Substitutions in a nanobody against a LytTR family regulator

The starting design was a 126-residue nanobody (VHH) modelled against a two-component transcriptional regulator of the LytTR family. Every structure and binding outcome here was computed from models of the complex, and none was measured.

Target sequence: MIQVVIIEDEFNAQNTLSKLLEYTQKDIEIIAKIDSVDKAIQFLKTHTPDLVFMDIELIGGNAFSILDALKNISFKIIFTTAYDDFAIQAIRVDAVDYLLKPIDSDELTACVDRFRVAYKQDKKLKNLEKKVEAFEAKEEQKNLLIKTTQEQHILPLNDIIRCQSDGSYTIFYTADKKIMSARNLKYYENILSDQIFVRVHQSHLVNINYIESIILSNILLKDGEKIPLASRKKSYLKQFLANL

Starting nanobody: QVQLVESGGGLVQAGGSLRLSCAASGNIDRILSMGWYRQTPGSQRELVATIAYSRYGNAGNTNYVDSVKGRFTISGDNAKNTVYLQMSSLKPEDTAVYYCNLLSLDEPEGLVYSYWGQGTQVTVSS

The two are predicted to dock like this:
């Protein structure tokens, strides 16, 4: 039996998902339903489910507050949401999938089937890792999902050179293209600030792997671009780079 | 209504020992876990130790914050709904208010509830 937890603060949504899972999935057991960030953290620190359905927006915080409080996550996550702005979900936790509310039965079944594949592969990989990985850890590739009005972009974090504010929009720069998002730079700063990105100016968020040098009031990037550096950020940036 | 009563706190010199206890009373369908958190003024409560329970009430896995591993031991008395924290080799850094926590499951609906005690002061002098 696959052990499932539902984290959802709206009772009707919680009950609907619970009944949909019980009706459509015969190999699962819902072991807990949790309606707040604090209780979710308490439960997940003491119990290890296989799969968690996690509402992105919760009273008292959001789903990422729960994940930040946990050191090691061994369970798989399916996010649920009423909104389609998922820019960070795949980046932080290698989530299996996401579901838009109201949850469709066929989409739920497809998501759980993708979990079953990932779950089976993880068990095989863990057995192999016990035998082989006496000498090194494997790097995981993190991605950012950017939704525009007409399409979705999945960008590896390492491919993003910088983010620039354009009014209420954010421009993402890669080696070969620019992508404009309907979210402001502060939104992406909050998502990316503990990663390889640093806010260096009110209009600029920069990937530290593309910084070549710091010259007076500018940052020189490896592609030759010069980015303004706020004077108050110079000391912070120096310290941030030294702690890598 | 569930009530948690902590006892066993007090003043102790560094290197000493204390045993905290927490008794749960009231109408509890099923206990998921009991544990100890601690808090210093101006900080959030931090996890110290927890013990998980099976659906049949048997004590299961324990979990500890790294700073207390090897010094603190959590244990439970299932018959009395009581959890203990044996604290050894106490350091001034362990000075805090220690709170008991209980997570319960409402069996008919599967909802999780969290309960907290009033706290007991532990003071470790150098």
């Amino acid at each position: 039996m696959i052990q499932v937890v539902i984290i959802e603060d709206e009772f009707n949504a919680q009950n609907t998902l619970s009944k949909l899972l019980e009706y459509t999935q015969k190999d699962i057991e819902i072991i807990a339903k949790i309606d707040s960030v604090d209780k979710a953290i308490q439960f997940l620190k003491t119990h290890t489910p296989d799969l968690v359905f996690m509402d992105i927006e919760l009273i008292g915080g959001n789903a990422f507050s729960i994940l930040d409080a946990l050191k090691n996550i061994s369970f798989k996550i399916i996010f649920t949401t009423a909104y389609d702005d998922f820019a960070i979900q795949a980046i932080r936790v290698d989530a299996v999938d996401y579901l838009l509310k109201p949850i469709d039965s066929d989409e739920l079944t497809a998501c759980v089937d993708r979990f079953r594949v990932a779950y089976k592969q993880d068990k095989k990989l863990k057995n192999l890792e016990k035998k082989v990985e006496a000498f090194e850890a494997k790097e995981e590739q993190k991605n950012l999902l950017i939704k525009t009005t007409q399409e979705q972009h999945i960008l590896p974090l390492n491919d993003i050179i910088r983010c620039q504010s354009d009014g209420s929009y954010t421009i993402f720069y890669t080696a070969d293209k620019k992508i404009m998002s309907a979210r402001n730079l502060k939104y992406y700063e909050n998502i990316l600030s503990d990663q390889i990105f640093v806010r260096v100016h009110q209009s600029h968020l920069v990937n530290i792997n593309y910084i070549e040098s710091i010259i007076l009031s500018n940052i020189l990037l490896k592609d030759g671009e010069k980015i303004p550096l706020a004077s108050r950020k110079k000391s912070y940036l120096k310290q941030f780079l030294a702690n890598l | 209504q569930v009530q948690l009563v902590e006892s066993g706190g007090g003043l102790v010199q560094a290197g000493g020992s204390l045993r905290l206890s927490c008794a749960a009373s009231g109408n509890i369908d099923r206990i998921l876990s009991m544990g100890w958190y601690r808090q210093t003024p101006g900080s959030q409560r931090e996890l110290v130790a927890t013990i998980a329970y099976s659906r049949y009430g048997n004590a299961g896995n324990t979990n500890y914050v790294d700073s207390v591993k090897g010094r603190f031991t959590i244990s439970g008395d299932n018959a009395k709904n009581t959890v203990y924290l044996q604290m050894s080799s106490l350091k001034p850094e362990d000075t805090a208010v220690y709170y008991c926590n209980l997570l319960s499951l409402d069996e008919p609906e599967g909802l999780v509830y969290s309960y907290w005690g009033q706290g007991t002061q532990v003071t470790v002098s150098s």

Residues are numbered sequentially along each chain, without an antibody numbering scheme. The nanobody sat across a target strand and the neighbouring helix. In CDR3, G110 and V112 made backbone-to-backbone hydrogen bonds with target K33, while L103 lay against target Q42 and F43. From CDR1, L32 met target F43 and S33 met target T46. Binder R55 and D66 formed salt bridges with target E29 and K71, respectively. Each trial was compared with the baseline, meaning the best design up to that point.

Trial 1 combined Y53F in CDR2 with V112I in CDR3. In silico, affinity declined sharply relative to the baseline. Binder Y53 had only grazed target H47, whereas V112 had rested on target I34 and made backbone hydrogen bonds to K33 and K39. The variant could not be placed reliably. The larger isoleucine may have crowded the strand pairing, but neither substitution was tested alone.

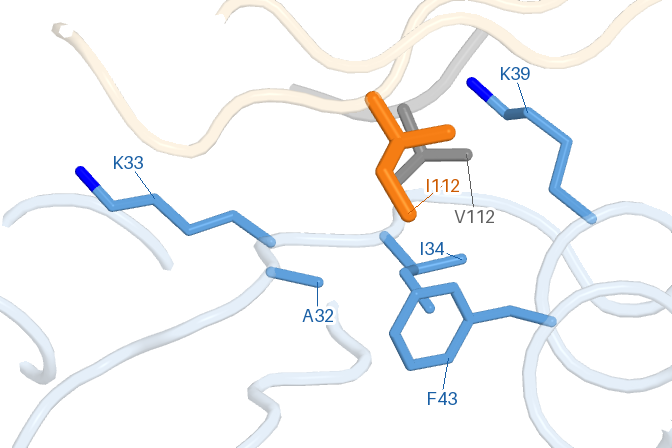
Binder V112I, with the old side chain gray and the new one orange, beside target A32, K33, I34, K39 and F43 in blue. In every panel, a dashed line is a polar contact in that particular model; the text goes by what most predictions agree on, which may be fewer bonds.

Trial 2 made N101S and L103Q in CDR3. Predicted affinity went down steeply. Binder N101 had been at the edge of contact with target Q42, while L103 had covered Q42 and F43. No dependable pose emerged. A polar amide is plausibly a poor partner for the phenylalanine ring, although the serine may also have contributed.

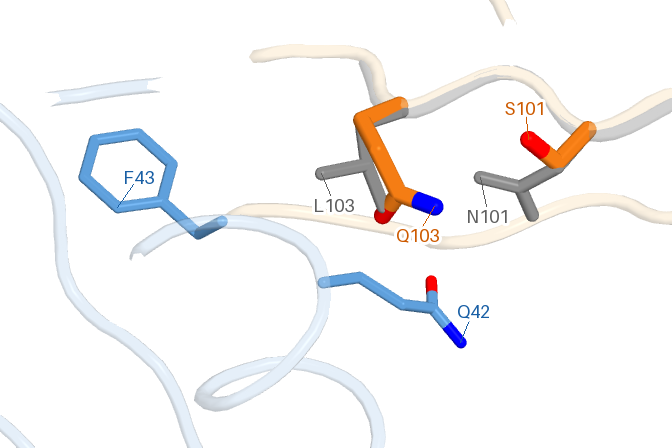
Binder L103Q and N101S near target Q42 and F43, with the variant laid onto the earlier pose.

Trial 3 made S114T in CDR3. The modelled complex was likely far looser than the baseline. The serine had touched target K39 and hydrogen-bonded to Q42, and the variant had no convincing placement. Threonine keeps the hydroxyl, so the trouble may have been its added methyl group, which branches close to the backbone.

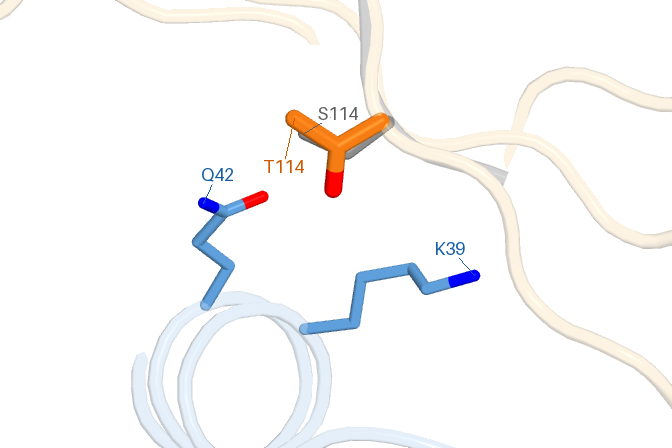
Binder S114T near target K39 and Q42, with the variant laid onto the earlier pose.

Trial 4 paired Y56W in CDR2 with G110P in CDR3. Predicted binding was stronger. Neither residue at binder position 56 held a lasting target contact. Proline kept the backbone bond to target K33 and added packing along I30, I31, A32 and K33, surface that glycine had no side chain to cover. The pose shifted, binder N101 gained a hydrogen bond to target Q42, and binder E109 formed a salt bridge with target K33. The contacts suggested a role for proline, but its effect was not isolated. Both substitutions entered the baseline.

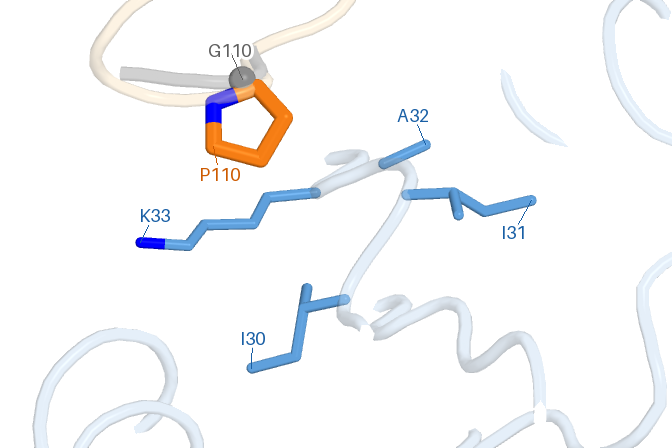
Binder G110P along target I30, I31, A32 and K33, with the old binder laid onto the new pose.

Trial 5 made L32K in CDR1. In a word, the prediction was worse, and by a wide margin. Leucine had nestled against target F43 and H47, with a backbone hydrogen bond to H47. The lysine variant gave no trustworthy pose, perhaps because its charge would have been partly buried against those rings.

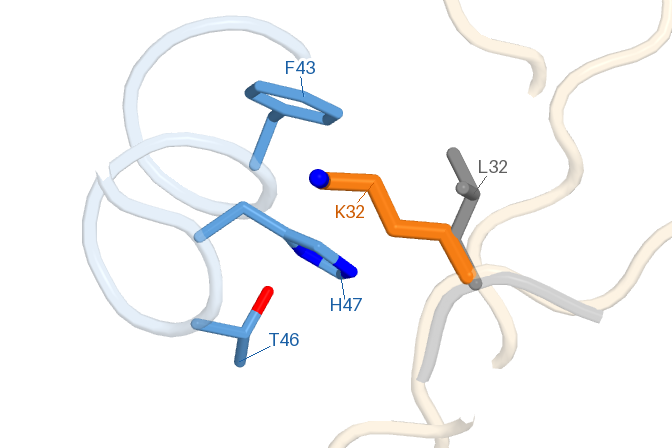
Binder L32K near target F43, T46 and H47, with the variant laid onto the earlier pose.

Trial 6 made L103A in CDR3. All told, the variant was predicted to bind much more weakly. Leucine had spanned target Q42 and F43, and without it the nanobody's placement was uncertain. Alanine is nonpolar but short, which suggested that this position needed enough bulk to reach the helix.

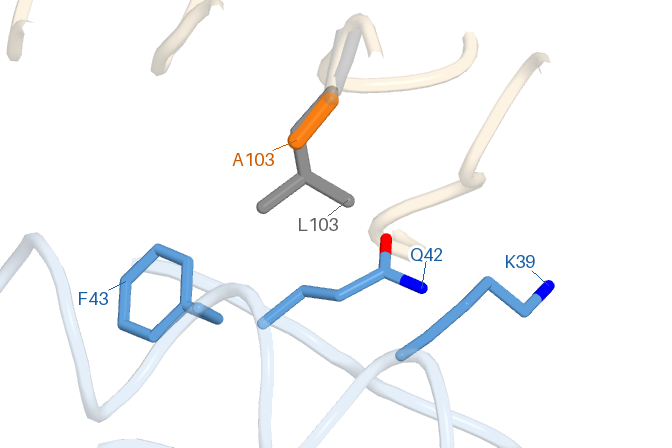
Binder L103A near target K39, Q42 and F43, with the variant laid onto the earlier pose.

Trial 7 made N101D in CDR3. Computed affinity fell far below the baseline. Both asparagine and aspartate hydrogen-bonded to target Q42, so the contacts did not explain the loss. One possibility was the cost of removing water from a charged group that had only a neutral partner.

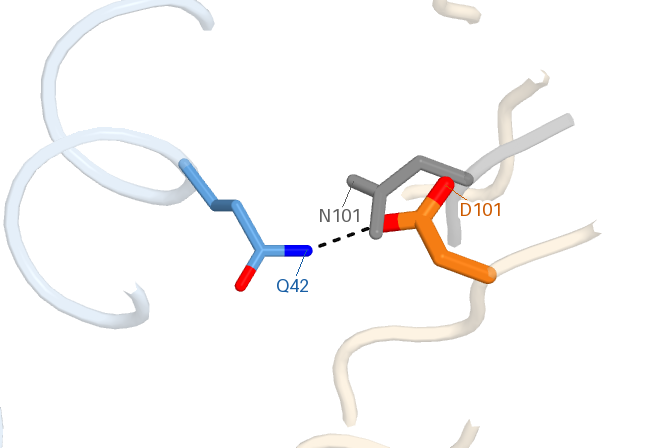
Binder N101D beside target Q42.

Trial 8 made P110L in CDR3. Predicted affinity went up. Leucine retained the backbone bond to target K33 and lay against I30 and K33, giving up proline's contacts with I31 and A32. Binder E109 exchanged its salt bridge with target K33 for a backbone hydrogen bond, and binder L47 left target K45. Leucine may have fitted the nonpolar parts of I30 and K33 better, or let the loop relax. It was carried forward.

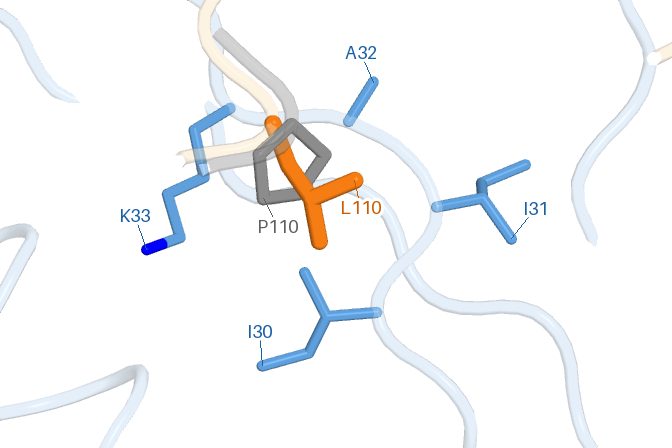
Binder P110L beside target I30, I31, A32 and K33.

Trial 9 made A52G in CDR2. The modelled complex was likely tighter than the baseline. Alanine had pressed on target T46, whereas glycine only brushed T46 and H47. Contacts regrouped around target Q42, which gained hydrogen bonds from binder S33 and framework Y37, plus packing from framework L47. Binder S33 left target T46, and binder S114 lost its bond to target Q42. Removing the methyl group may have let the nanobody settle better on the helix. Glycine joined the baseline.

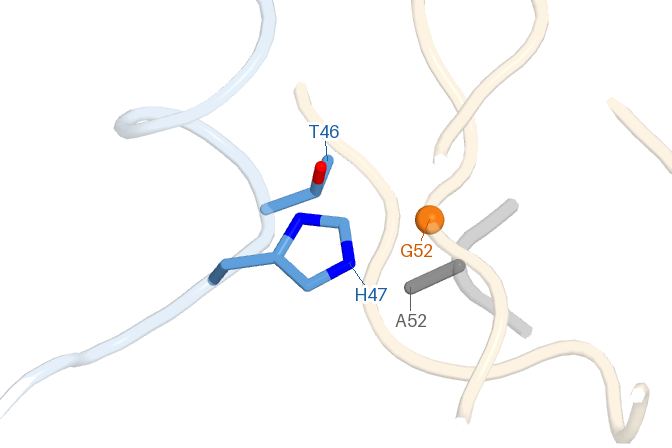
Binder A52G beside target T46 and H47.

Trial 10 combined I51S in CDR2 with L103H in CDR3. Binding was predicted to be much weaker. Binder I51 had scarcely reached target T46, while L103 had contacted target K39, Q42 and F43. The variant's pose was unresolved. A rigid, more polar histidine may have fitted that patch poorly, in keeping with the other replacements of L103, though losing isoleucine could also have disturbed the nanobody's own packing.

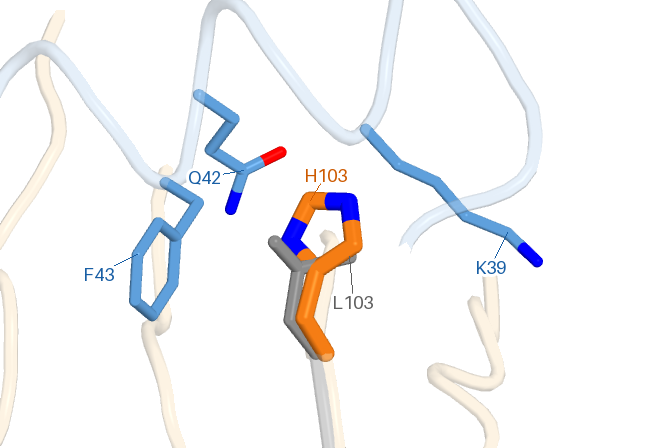
Binder L103H near target K39, Q42 and F43, with the variant laid onto the earlier pose.

Trial 11 made G52Q in CDR2. The one-word summary of the prediction was worse. Glutamine reached target H47 and the pose moved. Binder S33 returned to target T46, binder S114 regained its bond to target Q42, and binder N63 bonded to the backbone of target K45. However, binder S33, Y37 and L47 lost the interactions with Q42 that had arrived with glycine. A side chain here seemed to obstruct that arrangement.

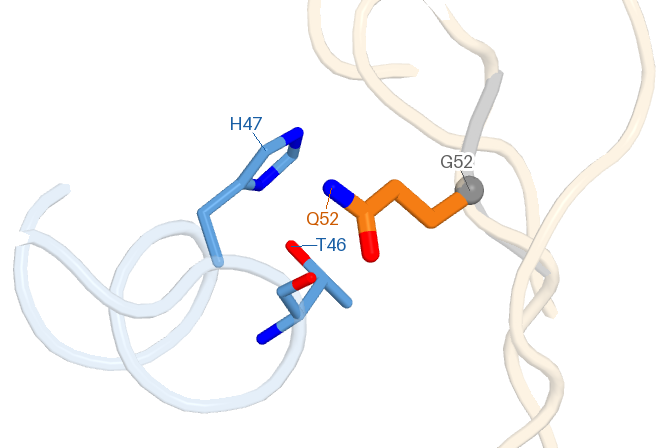
Binder G52Q near target T46 and H47, with the old binder laid onto the new pose.

Trial 12 made S33Q in CDR1. Overall, the variant was expected to bind more weakly. Serine had hydrogen-bonded to target Q42. Glutamine bonded to the backbone of Q42 and to target T46, against which it also lay. The nanobody shifted, separating binder L47 from target Q42 and binder L103 from target K39. The longer side chain apparently made its bonds at the expense of nearby packing.

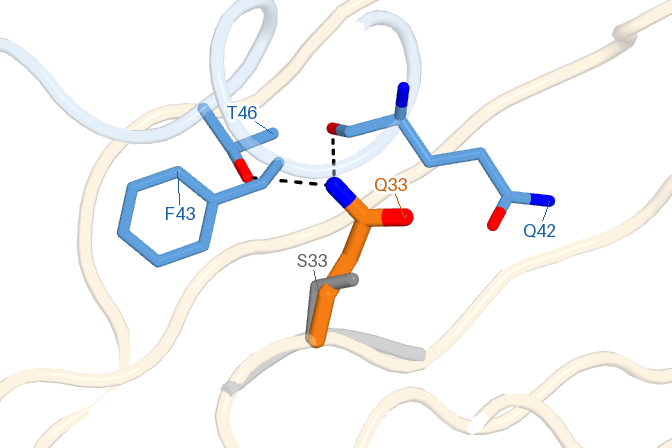
Binder S33Q near target Q42, F43 and T46, with the old binder laid onto the new pose.

Trial 13 made S114L in CDR3. In silico, affinity was about level with the baseline, which was retained. Leucine leaned on target K39 as serine had. Binder L32, S33 and T50 gained contacts with target H47, T46 and Q42, respectively, while binder L47 lost Q42. Size alone therefore seemed unlikely to explain the threonine result, which may have reflected branching or the different baseline at that time.

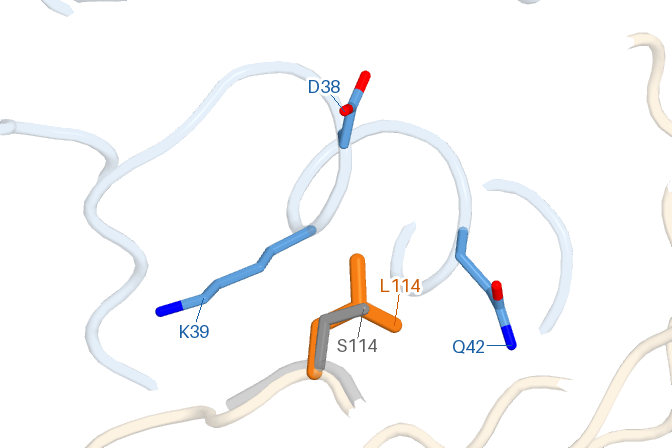
Binder S114L near target D38, K39 and Q42, with the old binder laid onto the new pose.

Trial 14 paired L110M with S114A in CDR3. Predicted affinity stayed about the same, and the baseline stood. Methionine preserved the backbone bond to target K33 but rested on I31 in place of I30 and K33. Alanine still touched target K39, and binder L105 lost contact with target A32. Both substitutions appeared tolerable, although opposing effects could have cancelled.

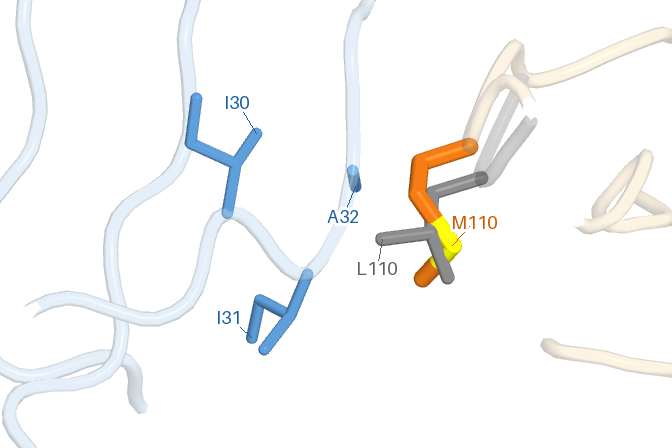
Binder L110M near target I30, I31 and A32, with the old binder laid onto the new pose.

Trial 15 combined G52N in CDR2 with N101R in CDR3. The computed complex was likely much looser than the baseline. Asparagine lay against target T46 and H47 and bonded to the T46 backbone, while binder Y53 lost its backbone bond to H47. Arginine replaced the hydrogen bond to target Q42 with a salt bridge to target D38. The new contacts presumably did not repay the added bulk and lost bonds, but the two effects could not be separated.

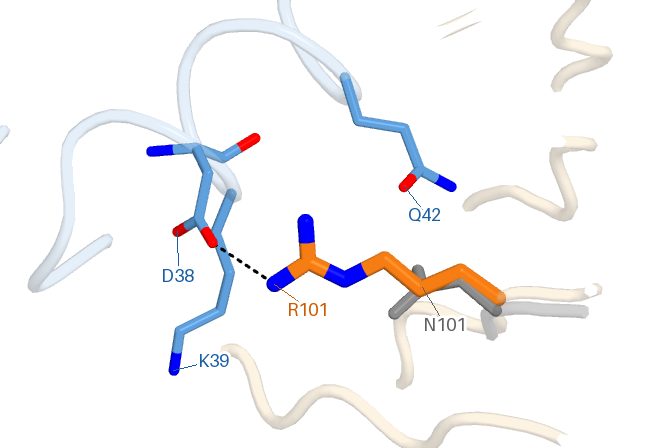
Binder N101R beside target D38, K39 and Q42.

The best design was the baseline from trial 9, carrying A52G, Y56W and G110L relative to the start. It was predicted to bind far better than the starting nanobody, and its interface was modelled with confidence.

Final nanobody: QVQLVESGGGLVQAGGSLRLSCAASGNIDRILSMGWYRQTPGSQRELVATIGYSRWGNAGNTNYVDSVKGRFTISGDNAKNTVYLQMSSLKPEDTAVYYCNLLSLDEPELLVYSYWGQGTQVTVSS

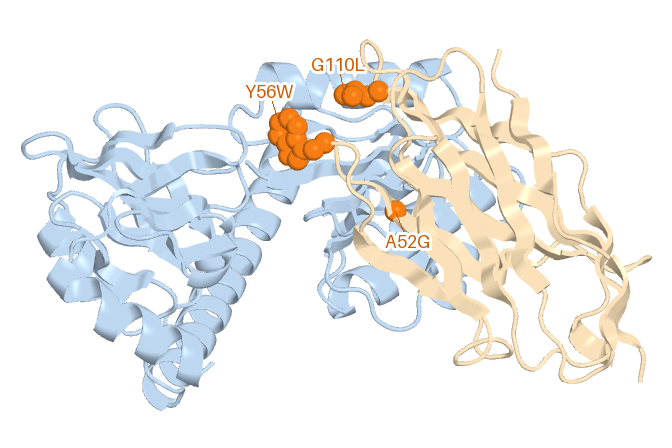
The final complex, with the target pale blue, the binder pale orange and the side chains that differ from the start as orange spheres.

The predictions favored a binder that engaged both the target strand and the helix. Along the strand, binder positions 110 and 112 paired with the backbone of target K33. A sizeable nonpolar side chain suited 110, where leucine outperformed proline and methionine appeared acceptable. On the helix, binder L32 and L103 supplied hydrophobic bulk against target F43, while the neutral polar side chains of binder S33, Y37 and N101 hydrogen-bonded to target Q42, an arrangement best served by glycine at binder position 52. The salt bridges from binder R55 and D66 persisted but were untested, and the value of binder W56 was never isolated.

The models argued against lysine at binder position 32, a charge at 101, a short or polar residue at 103, and longer side chains at 33 or 52, with some of that evidence coming from paired substitutions. Binder position 114, against target K39, accepted serine, leucine and apparently alanine, but threonine fared badly in the starting design. Added contacts were not favored when they displaced the existing fit around target Q42.